# Mutating a minibinder against RimI

The target was the ribosomal protein S18 acetylase RimI from Marininema.

Target sequence: MPFETRRLQIDKVDTPDLVTLLPIYQSNPTYVNWTEGSLDEHGHLAILQRDWQIAASTSGQHLAAIREKKEDKVIGILEWYDENPTDHYPWLGLLIIHGDEQRKGLGREATEGFISYIKDTTTWRALRIGVLEENHLAQTFWQSLGFIPFEVVEKQFPAGLKRVIKMERQIIS

Starting binder: MKKEFESEEEIEYYSEFIKGLLEAYRRGLADEEIKKYVRAYLDYLIEEYGEFSEDLVELRELLNAE

Predicted structure:
Amino acid sequence: MPFETRRLQIDKVDTPDLVTLLPIYQSNPTYVNWTEGSLDEHGHLAILQRDWQIAASTSGQHLAAIREKKEDKVIGILEWYDENPTDHYPWLGLLIIHGDEQRKGLGREATEGFISYIKDTTTWRALRIGVLEENHLAQTFWQSLGFIPFEVVEKQFPAGLKRVIKMERQIIS
Amino acid sequence: MKKEFESEEEIEYYSEFIKGLLEAYRRGLADEEIKKYVRAYLDYLIEEYGEFSEDLVELRELLNAE
């Protein structure tokens, strides 16, 4: 079952609603360029199809829309998976808030809501994320939410080889 | 990972995604800027894979008629 917070409703996307996610990627070009590199006009939809197909075809992979309740408007994307095959931990894979909605505490609210949701619905003891080493704002954001760096790895992205800082938060009941 | 049609299963996922875009168009969920990107995506798919579904052809025709 999806979850909600004071201002947000997080629900699994369905295929007609996927097109409403396109502006989320378009409003965050720095994030997209860091991992995907240069994109043609079709590229954002190609990425969205890829992410949806993975979620649709892979047990334990989840793609959700973050919807602001007051105006009933999609303002972000949340992606997570129950188990990363490399370390067997659950991972929060993606959190994007629309550029025009940033700096309103919505990313923090969505993350805190997600953590409450997994505390209530799973037996997970920790949650992991990866942040590009060059993304200092994201590093500060995740540290403020109790995530602690524990490993730096190199990972191949379409944009090239990048250093990823792995971070972990304990999920203590 | 880059996607190419390697199997019937892969075609089915692309076809379902295109059906979703067509439904979004008919429901008015895509504004003019989004329609521009949808058109570019359909052109890319046709170049890469051909006209592999009726929904793809229909959506392209609807967008061209505007």
């Amino acid at each position: 079952m999806p979850f909600e917070t004071r201002r947000l409703q997080i629900d699994k996307v369905d295929t007609p609603d996927l097109v409403t996610l396109l502006p989320i990627y378009q409003s965050n070009p720095t994030y997209v360029n860091w991992t995907e590199g240069s994109l043609d006009e079709h590229g954002h939809l190609a990425i969205l199809q890829r992410d949806w197909q993975i979620a649709a075809s892979t047990s334990g992979q989840h793609l959700a829309a973050i919807r602001e309740k007051k105006e009933d408007k999609v303002i972000g994307i949340l992606e997570w998976y129950d188990e990363n095959p490399t370390d067997h931990y659950p991972w929060l894979g993606l959190l994007i808030i629309h550029g025009d909605e940033q700096r309103k505490g919505l990313g923090r609210e969505a993350t805190e809501g997600f953590i409450s949701y997994i505390k209530d619905t799973t037996t997970w003891r920790a949650l992991r994320i990866g942040v590009l080493e060059e993304n200092h704002l994201a590093q500060t954001f995740w540290q403020s939410l109790g995530f602690i760096p524990f490993e730096v790895v190199e990972k191949q992205f379409p944009a090239g080889l990048k250093r990823v800082i792995k971070m972990e938060r304990q999920i203590i009941s | 990972m880059k996607k190419e049609f390697e199997s019937e299963e892969e075609i089915e996922y692309y076809s379902e995604f295109i059906k979703g875009l067509l439904e979004a168009y008919r429901r008015g969920l895509a504004d003019e800027e989004i329609k521009k990107y949808v058109r570019a995506y359909l052109d890319y798919l046709i170049e890469e894979y051909g006209e592999f579904s009726e929904d793809l052809v229909e959506l392209r025709e609807l967008l061209n008629a505007e």

All complexes were modelled and all binding outcomes predicted from them, not measured.

1. Seemingly, the mutant with E16→P, L29→R, Y37→R and Y44→K had far lower predicted affinity than the starting binder, the initial working design. Binder E16 had rested against target W52, Y37 against target L22, Q26 and E41, and Y44 against target H42. The mutant could not be placed reliably. Proline may have disrupted the first helix, but its effect was not isolated.

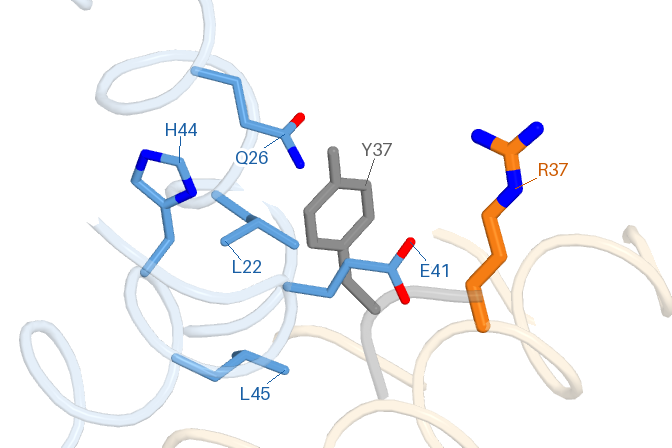
Y37→R overlaid on the earlier pose near target L22, Q26 and E41, with the old side chain gray, the new orange and target residues blue. Here and below, any dashes link polar atoms that lie close in one sampled model; some don't hold up in repeat predictions, and the text doesn't count them.

2. M1→R, V38→L, E58→Y and A65→S, set against the working design, gave much weaker predicted binding. Only binder V38 had made steady contact, with target L45. No dependable pose emerged, perhaps because the longer leucine fitted poorly where valine had sat.

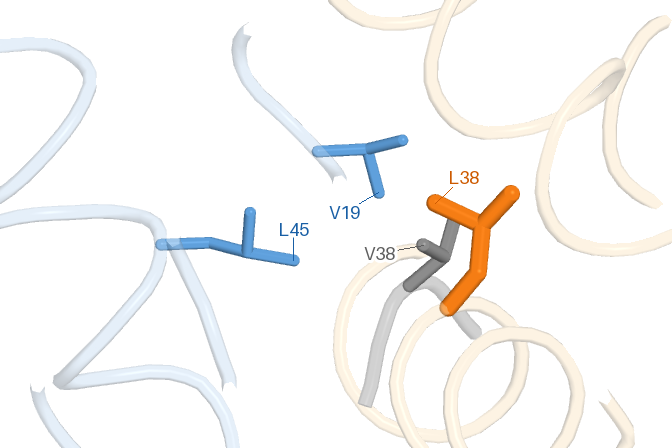
V38→L overlaid on the earlier pose, with target V19 and L45.

3. For the mutant with R27→Q, I34→L and Y44→F, computed affinity declined sharply, leaving the pose uncertain. Neutral glutamine could not reproduce the salt bridge from binder R27 to target D17. The other mutations reshaped the side chain facing target L22 and P23 and removed a hydroxyl near target H42, so the cause remained open.

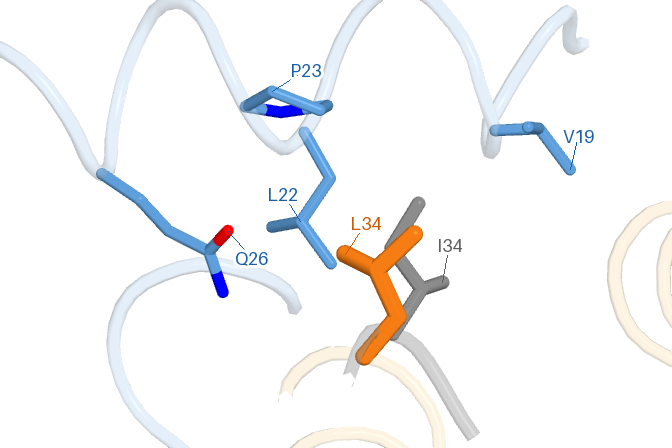
I34→L beside target L22 and P23.

4. K3→L with Y37→R greatly weakened predicted binding, and no reliable complex formed in the model. Binder K3 had lacked steady contact, so suspicion fell on R37, shared with mutant 1. A long, charged side chain may have been unwelcome beside target L22, despite the acidic E41 nearby.

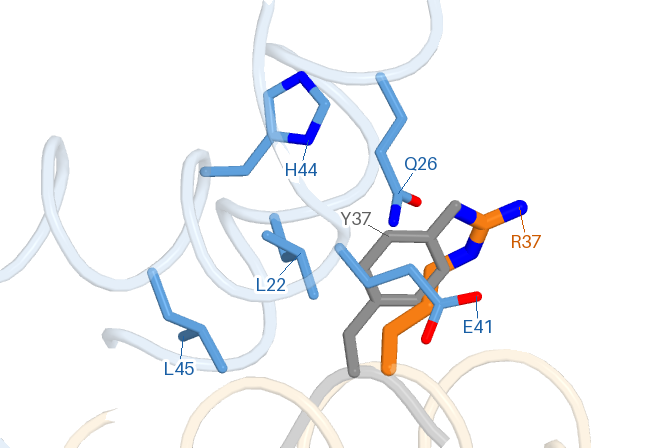
Y37→R overlaid on the earlier pose, with target L22, E41 and L45.

5. One would have expected the mutant with A24→D, R27→A and A40→F to bind far more weakly than the working design. Small binder alanines had fitted against target P16 and V19 (A24) and target E41 and H42 (A40). Added charge, added bulk or loss of the salt bridge could each have hurt, but the pose was too uncertain to tell.

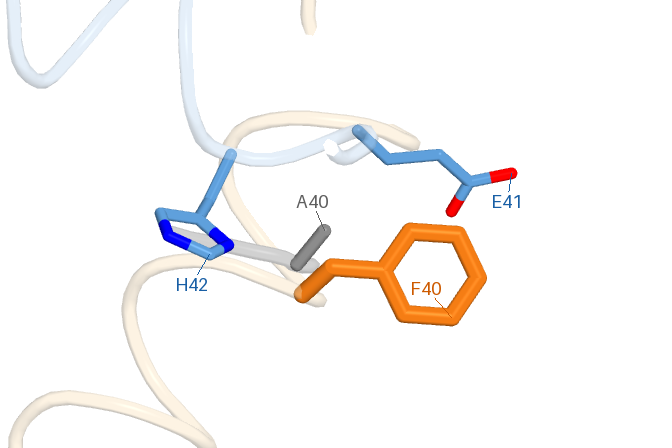
A40→F overlaid on the earlier pose, with target E41 and H42.

6. The binder with E16→A and V38→R was predicted to bind much less avidly than the working design, and it found no convincing position. Alanine shortened the side chain that had met target W52, while arginine brought bulk and charge toward hydrophobic target L45, plausibly the greater cost.

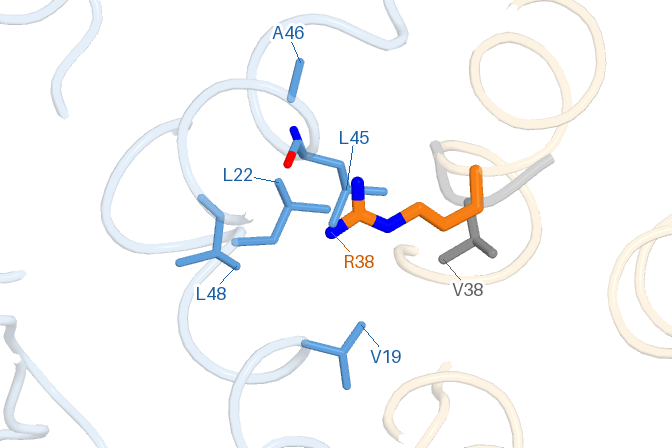
V38→R overlaid on the earlier pose, with target L22, L45 and L48.

7. With I11→K, I18→V and A30→L, predicted affinity appeared higher than that of the working design. In the binder loop, A30 had only grazed target V19, whereas the larger leucine packed against it. This hydrophobic contact was a plausible source of the gain, since binder positions 11 and 18 made no steady contact, though I34 lost touch with target P23. All three mutations were carried forward.

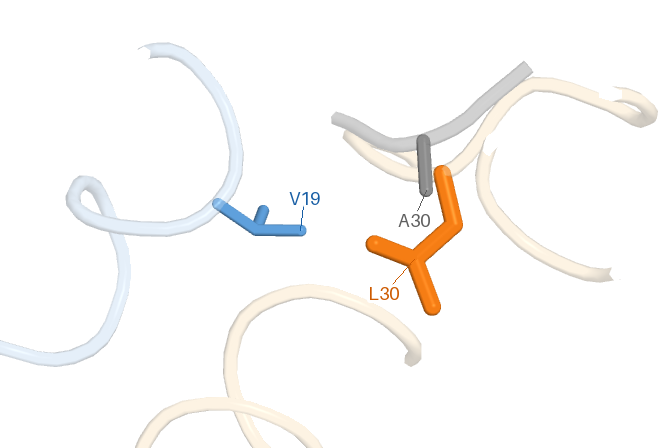
A30→L beside target V19.

8. E33→K and Y37→A, set against the working design, gave stronger predicted binding, and both were kept. Binder Y37 had lain against target L22, Q26, E41 and H44, whereas alanine scarcely reached the target. Position 33 only brushed target Q26 before and after. Binder F17 gained target L45 and I34 regained target P23, while A24 lost target P16. Removing the large ring may have let the helices settle better.

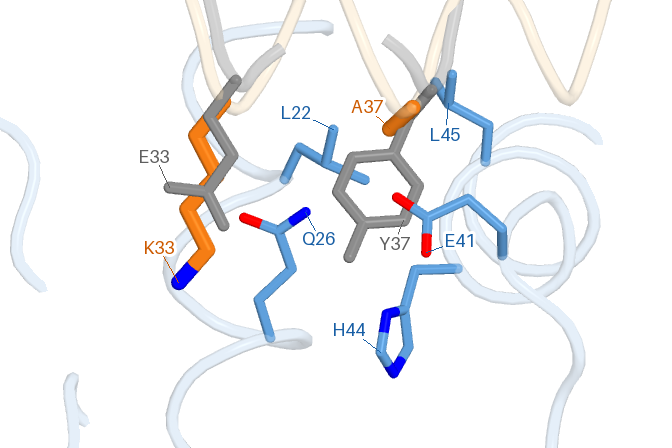
Y37→A and E33→K near target L22, Q26 and E41.

9. For the mutant with M1→N, E23→I, L29→M and E61→S, computed affinity improved, and it became the working design. Binder I23 kept the contact with target P16, offering that nonpolar ring a hydrophobic partner. Binder M29 leaned on target D17, which leucine had hardly reached, although I34 again lost target P23. Either substitution may have helped; positions 1 and 61 had no steady contacts.

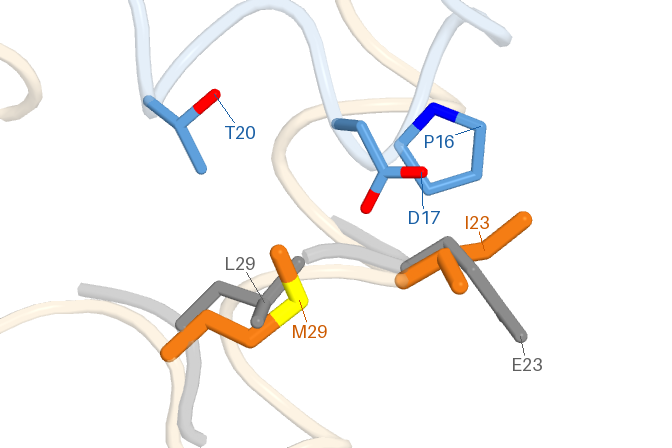
L29→M and E23→I near target P16, D17 and T20.

10. R27→W with Y41→V severely weakened predicted binding and left no trustworthy pose. Binder R27 had by then rested on target P16, and Y41 had spanned target H42, L45 and A46. Valine was probably too short to cover that patch, though the bulky tryptophan could also have interfered.

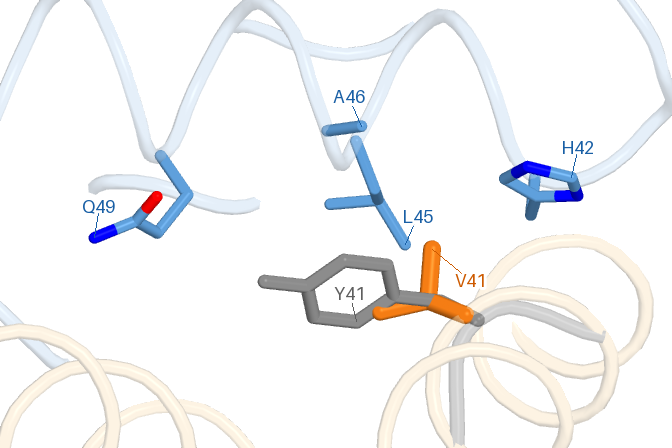
Y41→V overlaid on the earlier pose, with target H42, L45 and A46.

11. One would have expected the mutant with G20→R, I34→F and Y41→D to bind far more weakly than the working design. Binder G20 had skimmed target T15 and P16, and I34 had met target L22, so larger residues risked crowding. Aspartate also replaced a ring with a charge beside target L45. No reliable pose was available to separate these possibilities.

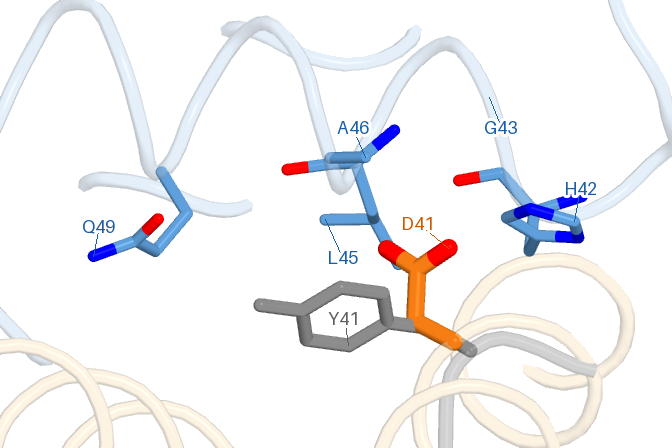
Y41→D overlaid on the earlier pose, with target H42, L45 and A46.

12. The binder with E10→R, F17→Y, V38→L and Y41→I was predicted to bind much less avidly than the working design, with its placement unresolved. Binder F17 had nestled among target L18, L45, L48, Q49 and W52, a largely nonpolar site where a hydroxyl might be costly to bury. However, the binder's second helix also changed where it faced target L45.

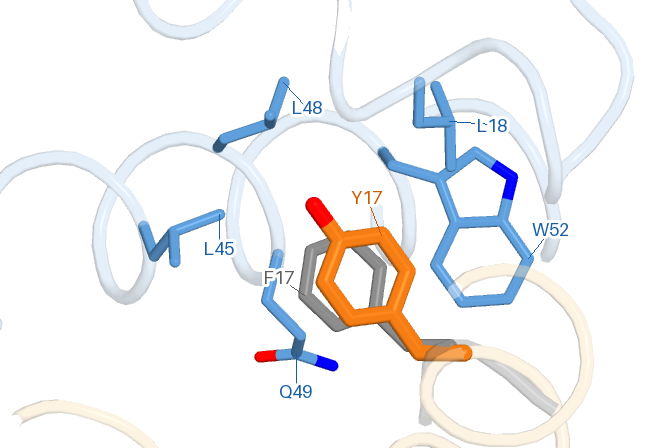
F17→Y overlaid on the earlier pose, with target L18, L48 and W52.

13. Seemingly, the mutant with Y13→F, G20→P and I34→V had far lower predicted affinity than the working design. Binder F13 retained target W52, Q53 and S57 but lost A56, P20 met target T15, and V34 still touched target L22. The hydrogen bond from binder Y14 to target Q49 vanished, as did M29's contact with target D17. Proline, which cannot donate a backbone hydrogen bond, may have distorted the first helix.

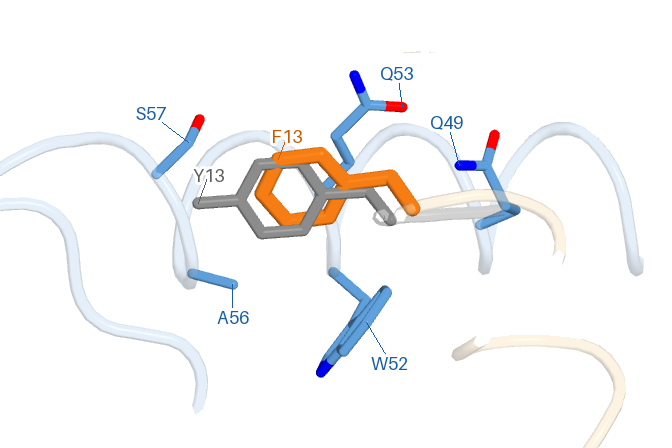
Y13→F beside target W52, Q53, A56 and S57.

14. Y13→K, Y14→E, F17→Y and L21→W, set against the working design, gave much weaker predicted binding. The newly charged residues made no steady contact, and the binder moved to another surface, with Y17 on target L145, G146 and R169, and W21 on target I148 and E168 to Q170. Altering the aromatic cluster had probably removed its original anchor.

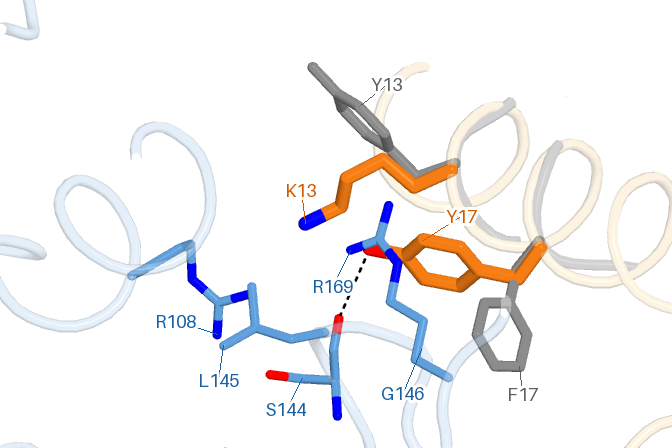
F17→Y and Y13→K near target L145, G146 and R169, with the earlier binder overlaid on the mutant's pose.

15. For the mutant with F17→I, K33→S, V38→S and Y41→R, computed affinity declined steeply, and no pose was convincing. Binder F17, V38 and Y41 had all converged on target L45. Losing both rings and adding polar groups likely dismantled this hydrophobic cluster.

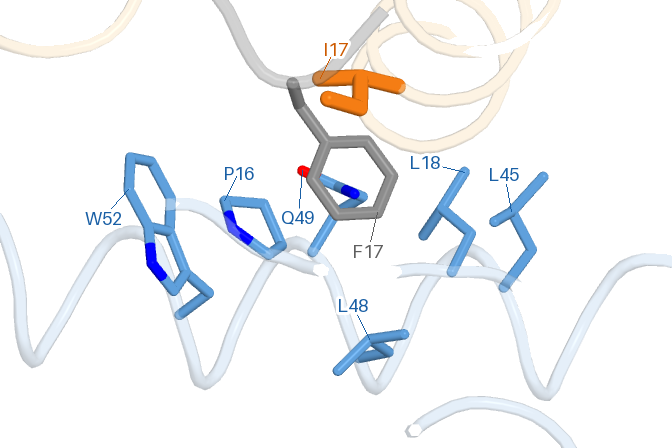
F17→I among target L18, L45, L48 and W52.

16. Y14→F, L30→A and K36→S left predicted binding about unchanged and were not adopted. Binder F14 still lay against target Q49 but lacked the hydrogen bond, and A30 lost target V19. In possible compensation, binder S36 hydrogen-bonded to target E41, R27 regained its salt bridge, M29 shifted from target D17 to V19, and K33 settled against target Q26.

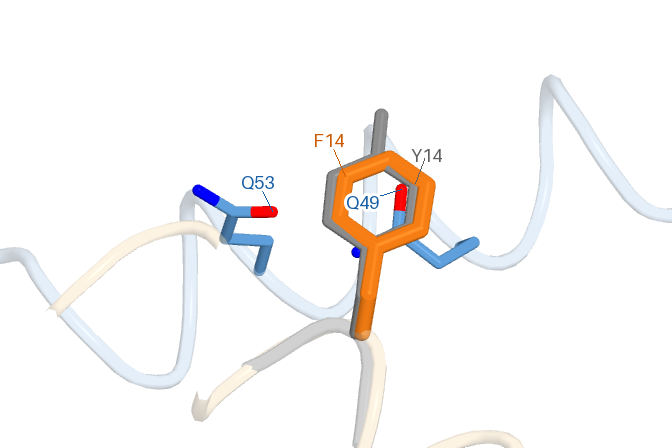
Y14→F beside target Q49 and Q53.

17. One would have expected the mutant with I34→L, K36→A, V38→I and Y41→V to bind far more weakly than the working design. Binder L34 kept target L22, but A36 lost target E41, I38 hardly met target L45, and V41 no longer reached target A46. Binder Y14 also lost its hydrogen bond and F17 its contact with target L48, suggesting that changes in the second helix had loosened the first.

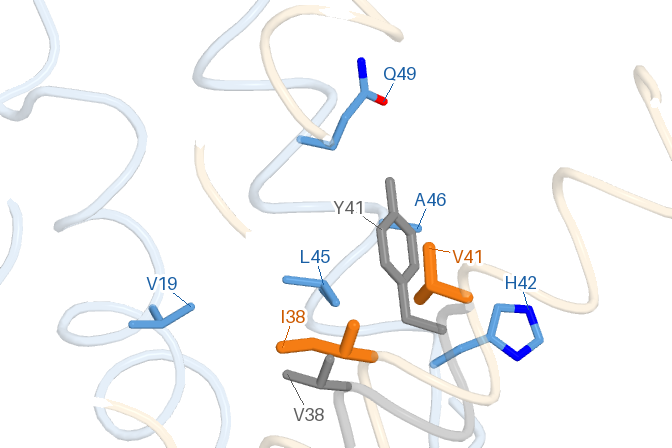
Y41→V and V38→I near target H42, L45 and A46.

The best design was mutant 9, which included the mutations of mutants 7 and 8 and was predicted to bind far better than the starting binder, with a confidently modelled interface.

Final sequence: NKKEFESEEEKEYYSEFVKGLLIAYRRGMLDEKIKKAVRAYLDYLIEEYGEFSEDLVELRSLLNAE

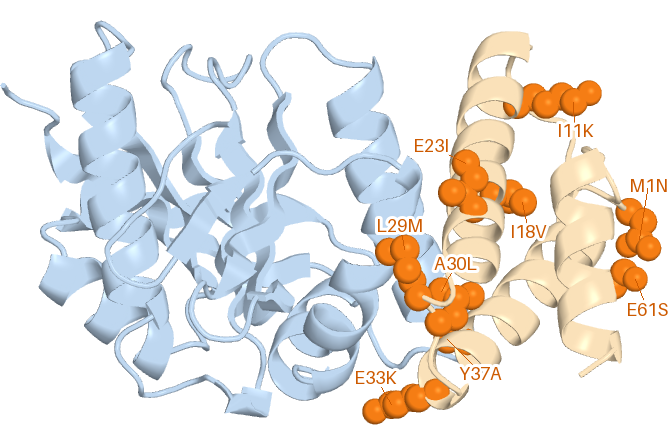
The final complex, with the target pale blue, the binder pale orange and side chains that differ from the start as orange spheres.

The predictions favored an aromatic and hydrophobic core on the binder: F17 among target L18, L45, L48 and W52, Y13 over target W52 to S57, Y41 across target H42, L45 and A46, V38 against target L45, and I34 against target L22. At position 14, a ring facing target Q49 appeared able to do without its hydroxyl when other contacts formed. Around this core, they favored nonpolar I23, M29 and L30 toward target P16, D17 and V19, and a small residue at binder position 37.

They disfavored proline in the first helix, arginine at position 37 and charges in the core. Every mutant that altered binder position 17, 34, 38 or 41 fared far worse, even with conservative replacements, although these mutations always came in groups and their separate effects remained inferences.